The starting design is an 86-residue minibinder that sits against a bacterial calcium-binding protein, mainly through its first helix and fourth strand. None of these binders has been made or assayed; all structures and outcomes are computed.

Target sequence: MDPDDARSEYQGWWIYIDPDEHLVELVDLDLDLDTLCDLLRCDATDLIELNEPFLGYVDGEGEWQERQTRWYLQGRECWGPMVVFRYLSEEEGPGSCSYEDLEQFEEWVDFY

Starting binder sequence: MKMLKKLVKLIFFPFGLKPEDAKEVDIKDYNVDLKLFKGKEIVAAFEFEDFGLVIVENKDGNYLVYKFDKETGEAKYVMRIPKEAQ

This is the structural model for those sequences.
């Protein structure tokens, strides 16, 4: 399915960043907290604000941060994996990322 | 107490839940140990087919979300939405 065609509060395309694999990819993620926490390798997640309109889910358990790989997003220090989505508007809520967004994140991400 | 539409959408999103399908409930009708929420304000609770959610606000204005078992009352902290991400 084309990411630009996916649009729902629980179906869509997200950007997954895994600094251990040096991976930045667009994934068709089923909206499931267990899957999200498995990708983030955590039991609870934190929502963080990125450059508008992007939000990210990261590991919400601060005690694990020291065991995670550091990487940078436009100079912002990040730790461990991240799942990125768009917040479109109050009416529409969370939404998918596009291939254009993926290209942008590939330029923004620095693994080291 | 009414919760902002944005907050509900952000909370329900990783569960694959829609705000229109939410059934607001009183957490006191379940076996959840309210000591888990000591020092926090219970904002809302919702019942779904397989589980419930309870949202609390801490003194810093951040929202903490717990997923609870409707039968046993076992609750697990699963999500934080900071004030600035509202």
């Amino acid at each position: 399915m084309d990411p630009d065609d996916a649009r729902s509060e629980y179906q869509g395309w997200w950007i997954y960043i895994d600094p251990d694999e040096h991976l930045v990819e667009l994934v068709d993620l089923d909206l499931d907290l267990d899957t999200l926490c498995d990708l983030l390798r955590c039991d609870a997640t934190d929502l963080i604000e990125l450059n508008e309109p992007f939000l990210g889910y990261v590991d919400g358990e601060g005690e694990w941060q020291e065991r995670q790989t550091r990487w940078y997003l436009q100079g912002r220090e990040c730790w461990g994996p991240m799942v990125v989505f768009r917040y479109l508007s109050e009416e529409e809520g969370p939404g998918s990322c596009s291939y254009e967004d993926l290209e942008q994140f590939e330029e923004w991400v620095d693994f080291y | 107490m009414k919760m902002l539409k944005k907050l509900v959408k952000l909370i329900f999103f990783p569960f694959g839940l829609k705000p229109e399908d939410a059934k607001e409930v009183d957490i006191k009708d379940y076996n959840v140990d309210l000591k888990l929420f000591k020092g926090k304000e219970i904002v809302a609770a919702f019942e779904f087919e397989d589980f419930g959610l309870v949202i609390v606000e801490n003194k810093d204005g951040n929202y903490l979300v717990y997923k609870f078992d409707k039968e046993t009352g076992e609750a697990k902290y699963v999500m934080r939405i900071p004030k600035e991400a509202q």

On the binder's helix, L10 lies against target L47, F85 and Y87, and F13 against target W14, L31, Y57, F85 and P94. Binder P14 and F15 meet the target around L33, while K6 rests on target Y87 and K9 hydrogen-bonds to the backbone of the target loop at E90 and E91. On the binder's strand, V78 and R80 form backbone hydrogen bonds with the target strand running from T45 to L47, and R80 also makes a salt bridge with target D46.

## Mutant 1: R80N

R80N is a poorer predicted binder than the starting design. The asparagine keeps the backbone pairing with target T45 and L47 and still touches target D46, but a neutral hydrogen bond takes the place of the salt bridge. Giving up a positive charge beside this aspartate is a plausible cost. The starting design remains the running best.

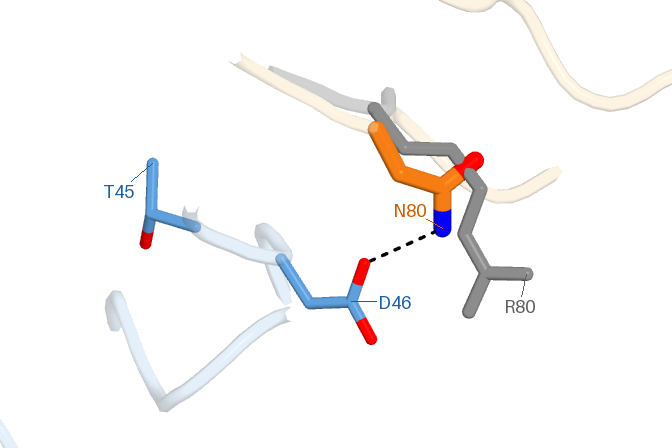
R80N beside target T45 and D46, with the old side chain in gray, the new one in orange and target residues in blue. Here and below, any dashes link polar atoms that lie close in one sampled model; the description keeps to bonds found in a majority of the models.

## Mutant 2: R80K

R80K underperforms the starting design in silico. Lysine preserves the backbone hydrogen bonds and the salt bridge with target D46, so the contacts alone do not explain the drop. Taken with the asparagine result, this suggests that charge is only part of what arginine supplies. Its flat guanidinium group may meet the carboxylate with better geometry than either substitute can manage. R80 stays.

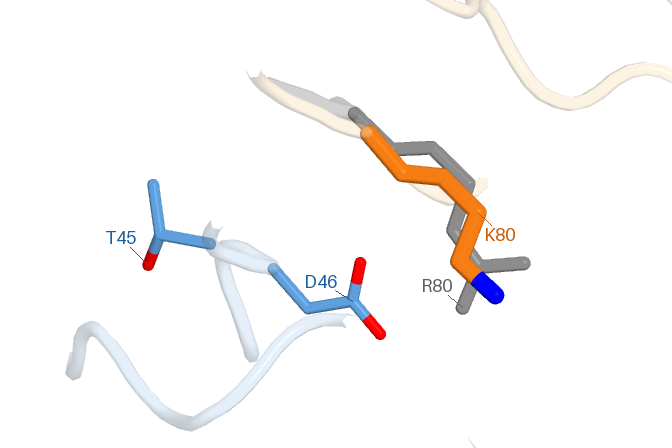
R80K, shown with target T45 and D46.

## Mutant 3: K9H

The calculation strongly favors K9H over the starting design. The lysine on the binder's helix hydrogen-bonds to the backbone of target E90 and E91. Histidine keeps the bond to E90 and also nestles against target Y87, E90, G93 and P94. A compact ring with polar nitrogens seems well suited to this loop, since it can cover a surface while still satisfying a backbone group.

Elsewhere, binder L10 gains contact with target L55, P14 with target L33 and K18 with target E9, and binder E20 no longer sits close to the like charge of target E9. K9H is carried forward as the running best.

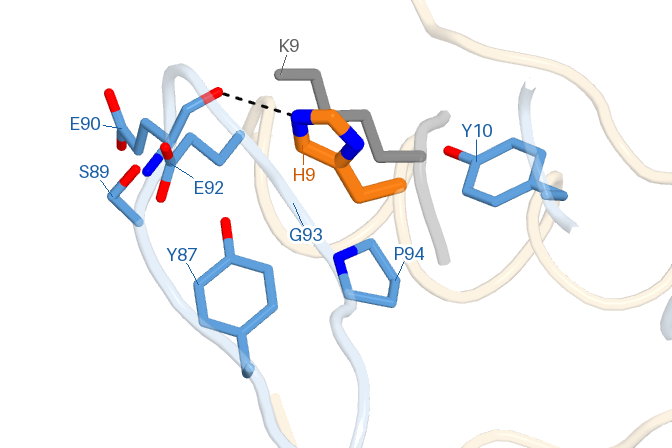
K9H among target Y10, Y87, S89, E90, E92, G93 and P94.

## Mutant 4: H9L

With H9L, the modelled interface deteriorates relative to the K9H design. Leucine touches only target E90, giving up the hydrogen bond to its backbone and the contacts with target Y87, G93 and P94. Binder P14 also loses its packing against target L33, and K18 its salt bridge with target E9. Hydrophobic bulk alone appears to be no substitute for a flat ring that can hydrogen-bond, and H9 is retained.

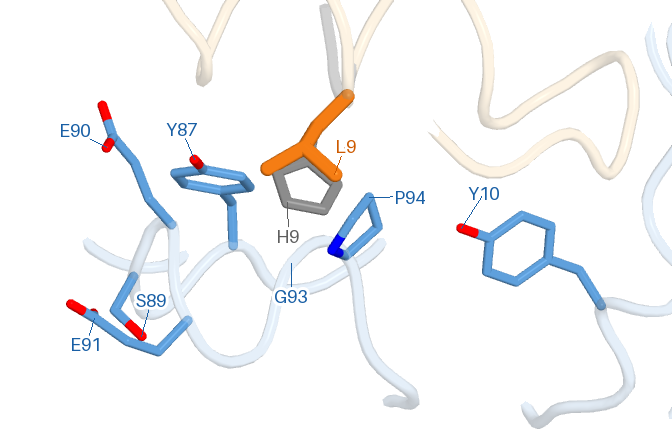
H9L, with target Y10, Y87, S89, E90, E91, G93 and P94 drawn around it.

## Mutant 5: A45V

A45V performs about as well in silico as the running best. This position is on the binder's first strand, where neither alanine nor valine makes lasting contact with the target. The salt bridge between binder K18 and target E9 disappears without evident cost, which suggests that it contributes little. The replacement is not kept.

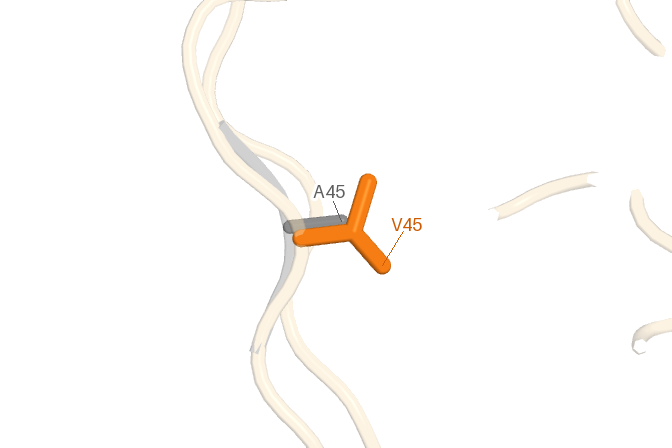
A45V, with no target residue near enough to draw.

## Mutant 6: Y77H

The calculation has no real preference between Y77H and the running best. Tyrosine, on the binder's fourth strand, leans on target A44, whereas the smaller histidine only grazes target D43 and A44. The tyrosine's contact therefore seems to be a minor part of the interface. Y77 stays in place.

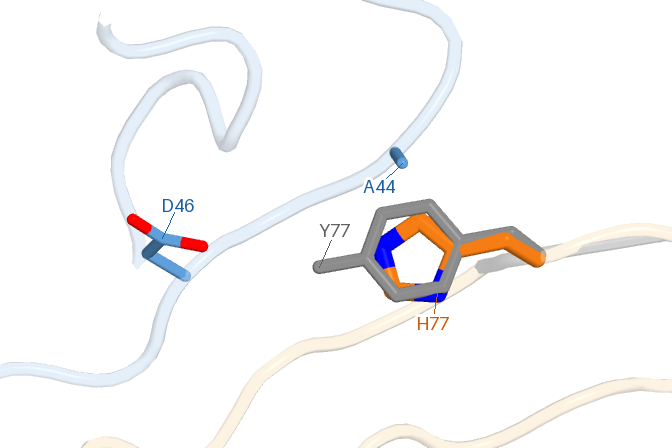
Y77H next to target A44 and D46.

## Mutant 7: A85V

A85V leaves predicted binding essentially unchanged. Alanine, in the loop near the binder's C terminus, just brushes target L47 and E49, and valine makes fuller contact with target L47, I48 and E49. The added contact brings no clear advantage, a reminder that touching more of the target need not improve a design. The running best keeps A85.

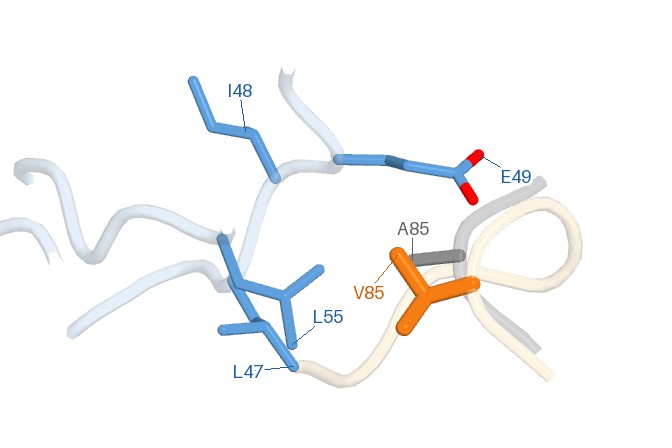
A85V alongside target L47, I48, E49 and L55.

## Mutant 8: L10W

L10W is a far poorer predicted binder than the running best. Leucine occupies a hydrophobic patch formed by target L47, L55, F85 and Y87. Tryptophan keeps most of these neighbours, along with the backbone hydrogen bond to target Y57, but loses F85. Binder K5 also comes away from target E90. The fused indole rings may be too large or awkwardly shaped to settle into the patch, although the contact changes look modest for so large a drop. The replacement is discarded.

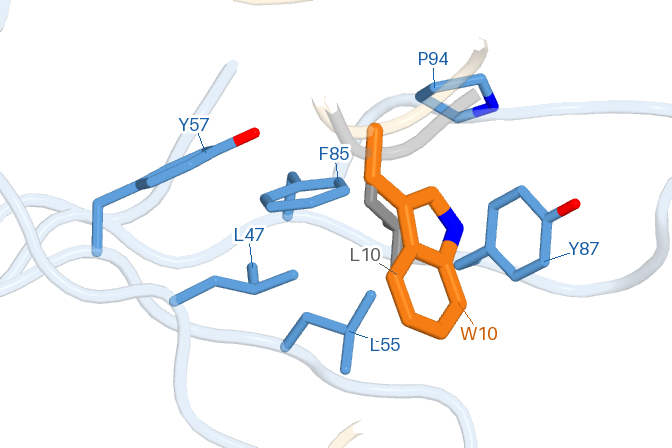
L10W amid target L47, L55, Y57, F85, Y87 and P94.

## Mutant 9: G16V

G16V is disfavored by the calculation. Glycine, in the loop after the binder's first helix, makes only glancing contact with target Y10 and L31. Valine presses against target Y10 and D32, but binder L10 loses its backbone hydrogen bond to target Y57, and binder K18 parts from target E9. Glycine allows backbone angles that a beta-branched residue resists, so valine may disturb how the helix is seated. G16 is kept.

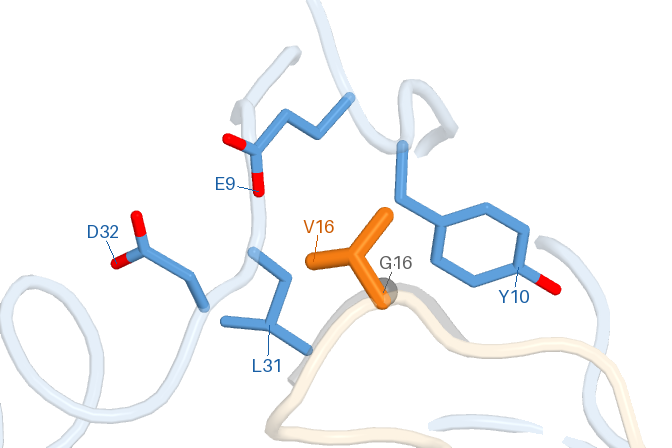
G16V near target E9, Y10, L31 and D32.

## Mutant 10: L10F

L10F outperforms the running best in silico. Phenylalanine retains leucine's contacts with target L47, L55, F85 and Y87 and the backbone hydrogen bond to target Y57, and it extends its packing to target Y57 and P94. Nearby, binder K6 gains a salt bridge with target E49 and a contact with target L55. Binder F13 loses target W14, and K18 loses target E9.

Comparing the side chains tried here suggests that fit matters more than size: a phenyl ring seems to fill the patch better than leucine while keeping the F85 contact that tryptophan loses. The running best is now K9H/L10F.

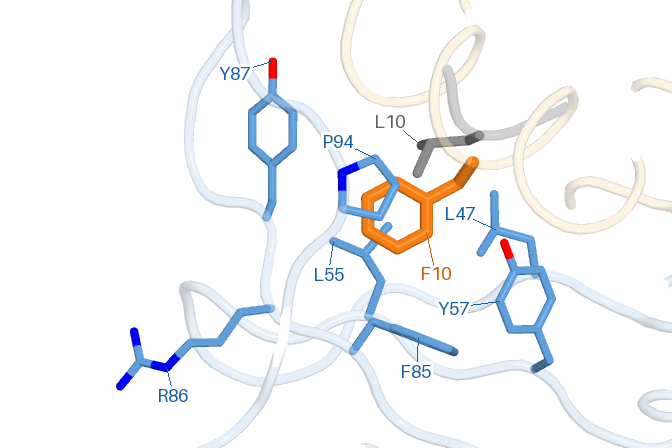
L10F surrounded by target L47, L55, Y57, F85, R86, Y87 and P94.

## Mutant 11: F13I

Against K9H/L10F, F13I underperforms in silico. Phenylalanine spans target L31, Y57, F85 and P94, of which the shorter isoleucine reaches only F85 and P94. Binder F10 also loses its packing with target Y57, and K6 with target L55. New hydrogen bonds, from the I13 backbone to target Q11 and from binder H9 to target Y10, do not make up the difference. The aromatic ring's reach across the hydrophobic surface is probably what matters, and F13 stays.

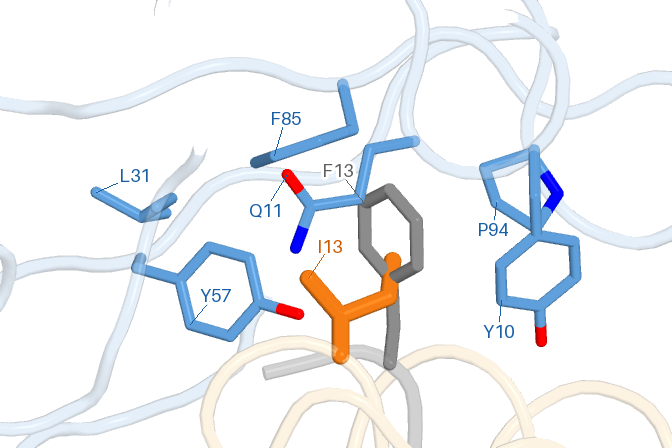
F13I in the company of target Y10, Q11, L31, Y57, F85 and P94.

## Mutant 12: E84S

E84S is neither favored nor disfavored by the calculation. Neither residue engages the target steadily from this binder loop, and the only gain is a contact between binder K18 and target Y10. Removing a negative charge might be expected to help against so acidic a target, but this one appears too peripheral to matter. The running best is unchanged.

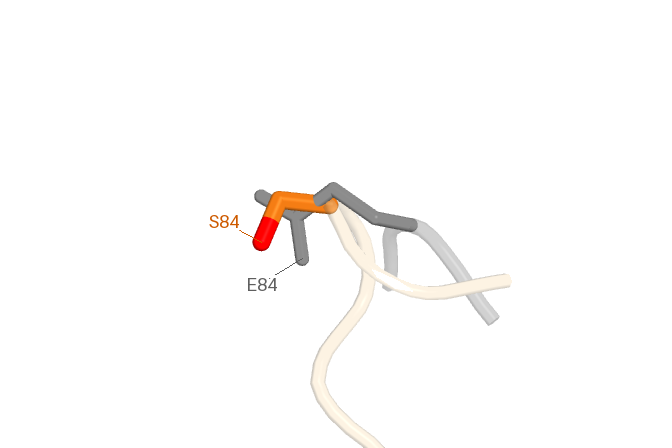
E84S, which has no target residue within drawing distance.

## Mutant 13: Y77H

Made this time on K9H/L10F, Y77H comes out level with the running best in silico. Histidine again trades the tyrosine's contact with target A44 for a light touch on D43 and A44. Further along the binder, M79 picks up target L47 and P82 picks up target D46 and I48, with no net benefit. Histidine is thus tolerated in both backgrounds, though it is not carried forward.

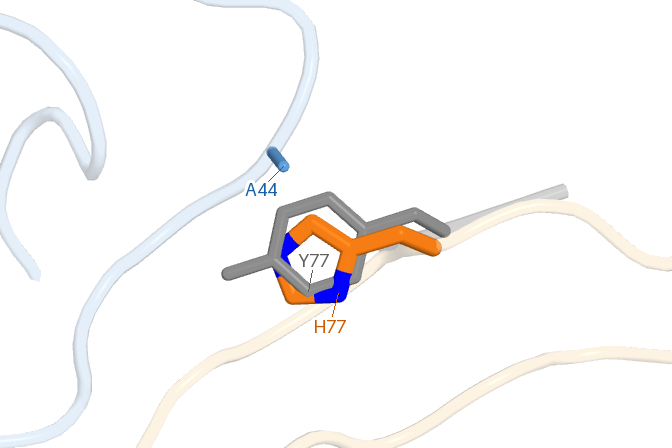
Y77H, shown with target A44.

## Mutant 14: A85L

The modelled interface deteriorates sharply with A85L. In the running best, alanine rests against target I48, whereas leucine lies on target L47 and E49. Binder K6 loses its salt bridge with target E49 and its contact with L55, and binder F10 loses its packing with target Y57. New contacts of the helix with target W14, E90 and E91 do not compensate.

One reading is that the longer side chain crowds the area around target E49 and shifts the binder. The smaller valine is neutral at this position, although that comparison comes from the design without L10F. A85 is retained.

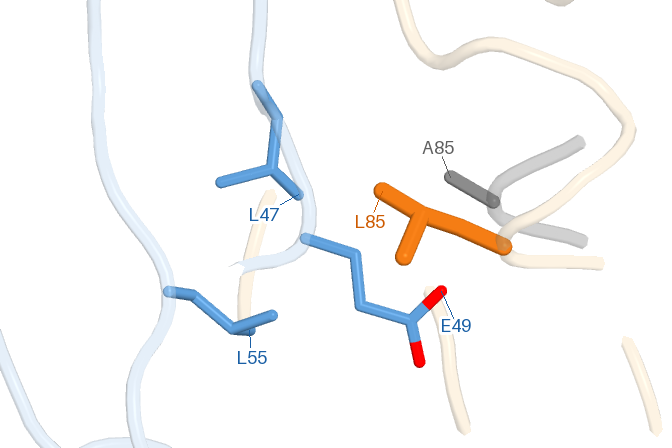
A85L with target L47, E49 and L55, the old binder superimposed on the new pose.

## Mutant 15: V8L

V8L is about as good a predicted binder as the running best. Although position 8 is on the binder's interface helix, neither valine nor leucine holds a contact with the target. Binder K6 slips off target L55 at no apparent cost, so that loss alone is unlikely to explain the F13I or A85L outcomes. V8 stays.

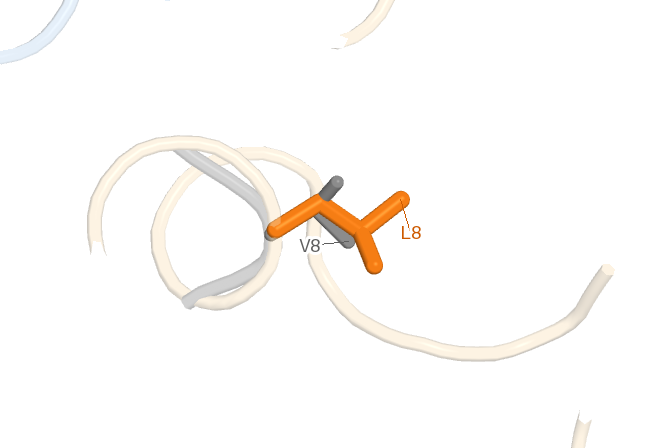
V8L, with no target residue close enough to appear.

## Mutant 16: A45V

On the K9H/L10F background, A45V makes no appreciable difference to predicted binding. As before, neither side chain has a stable contact with the target, and this time the rest of the interface is unaltered too. The replacement is not adopted.

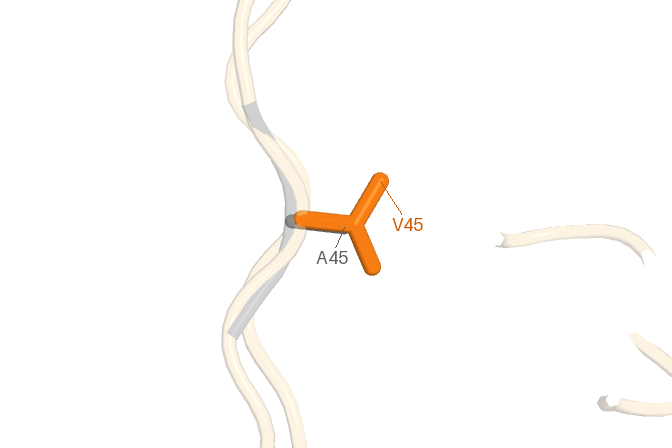
A45V on the binder, with no target residue in range.

## The final design

The best design overall is K9H/L10F, a far better predicted binder than the starting design, with an interface that is modelled with confidence.

Final binder sequence: MKMLKKLVHFIFFPFGLKPEDAKEVDIKDYNVDLKLFKGKEIVAAFEFEDFGLVIVENKDGNYLVYKFDKETGEAKYVMRIPKEAQ

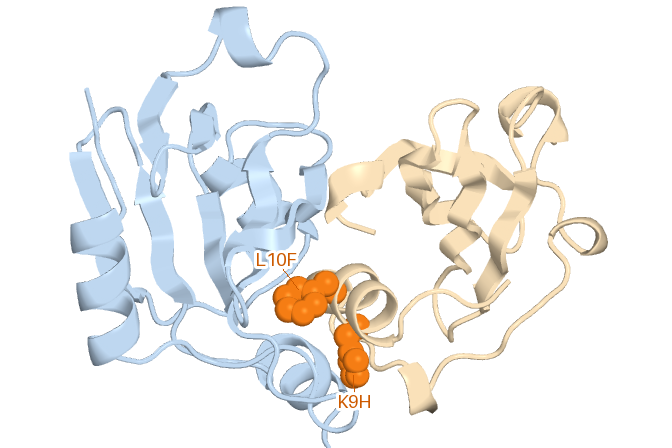
The whole final complex, with the target in pale blue, the binder in pale orange and the changed side chains, H9 and F10, as orange spheres.

## What the target wants from a binder

The predictions favor a helix that lays phenyl rings on the target's hydrophobic surface around Y57, F85 and P94. Phenylalanine does better than leucine at binder position 10 and better than isoleucine at position 13. At position 9 they favor histidine, which both covers the target loop around G93 and P94 and hydrogen-bonds to the backbone of E90. Binder K6 pairs with target E49, and P14 and F15 cover target L33, but no mutant probes these positions directly.

The other anchor is the backbone pairing of binder V78 and R80 with the target strand, where arginine is favored over lysine or asparagine opposite target D46.

The calculation argues most strongly against tryptophan at binder position 10 and leucine at 85, where a small side chain suffices. It also disfavors leucine at 9 and valine in place of G16. The replacements tried at binder positions 8, 45, 77 and 84, all at or beyond the edge of the interface, leave predicted binding about the same.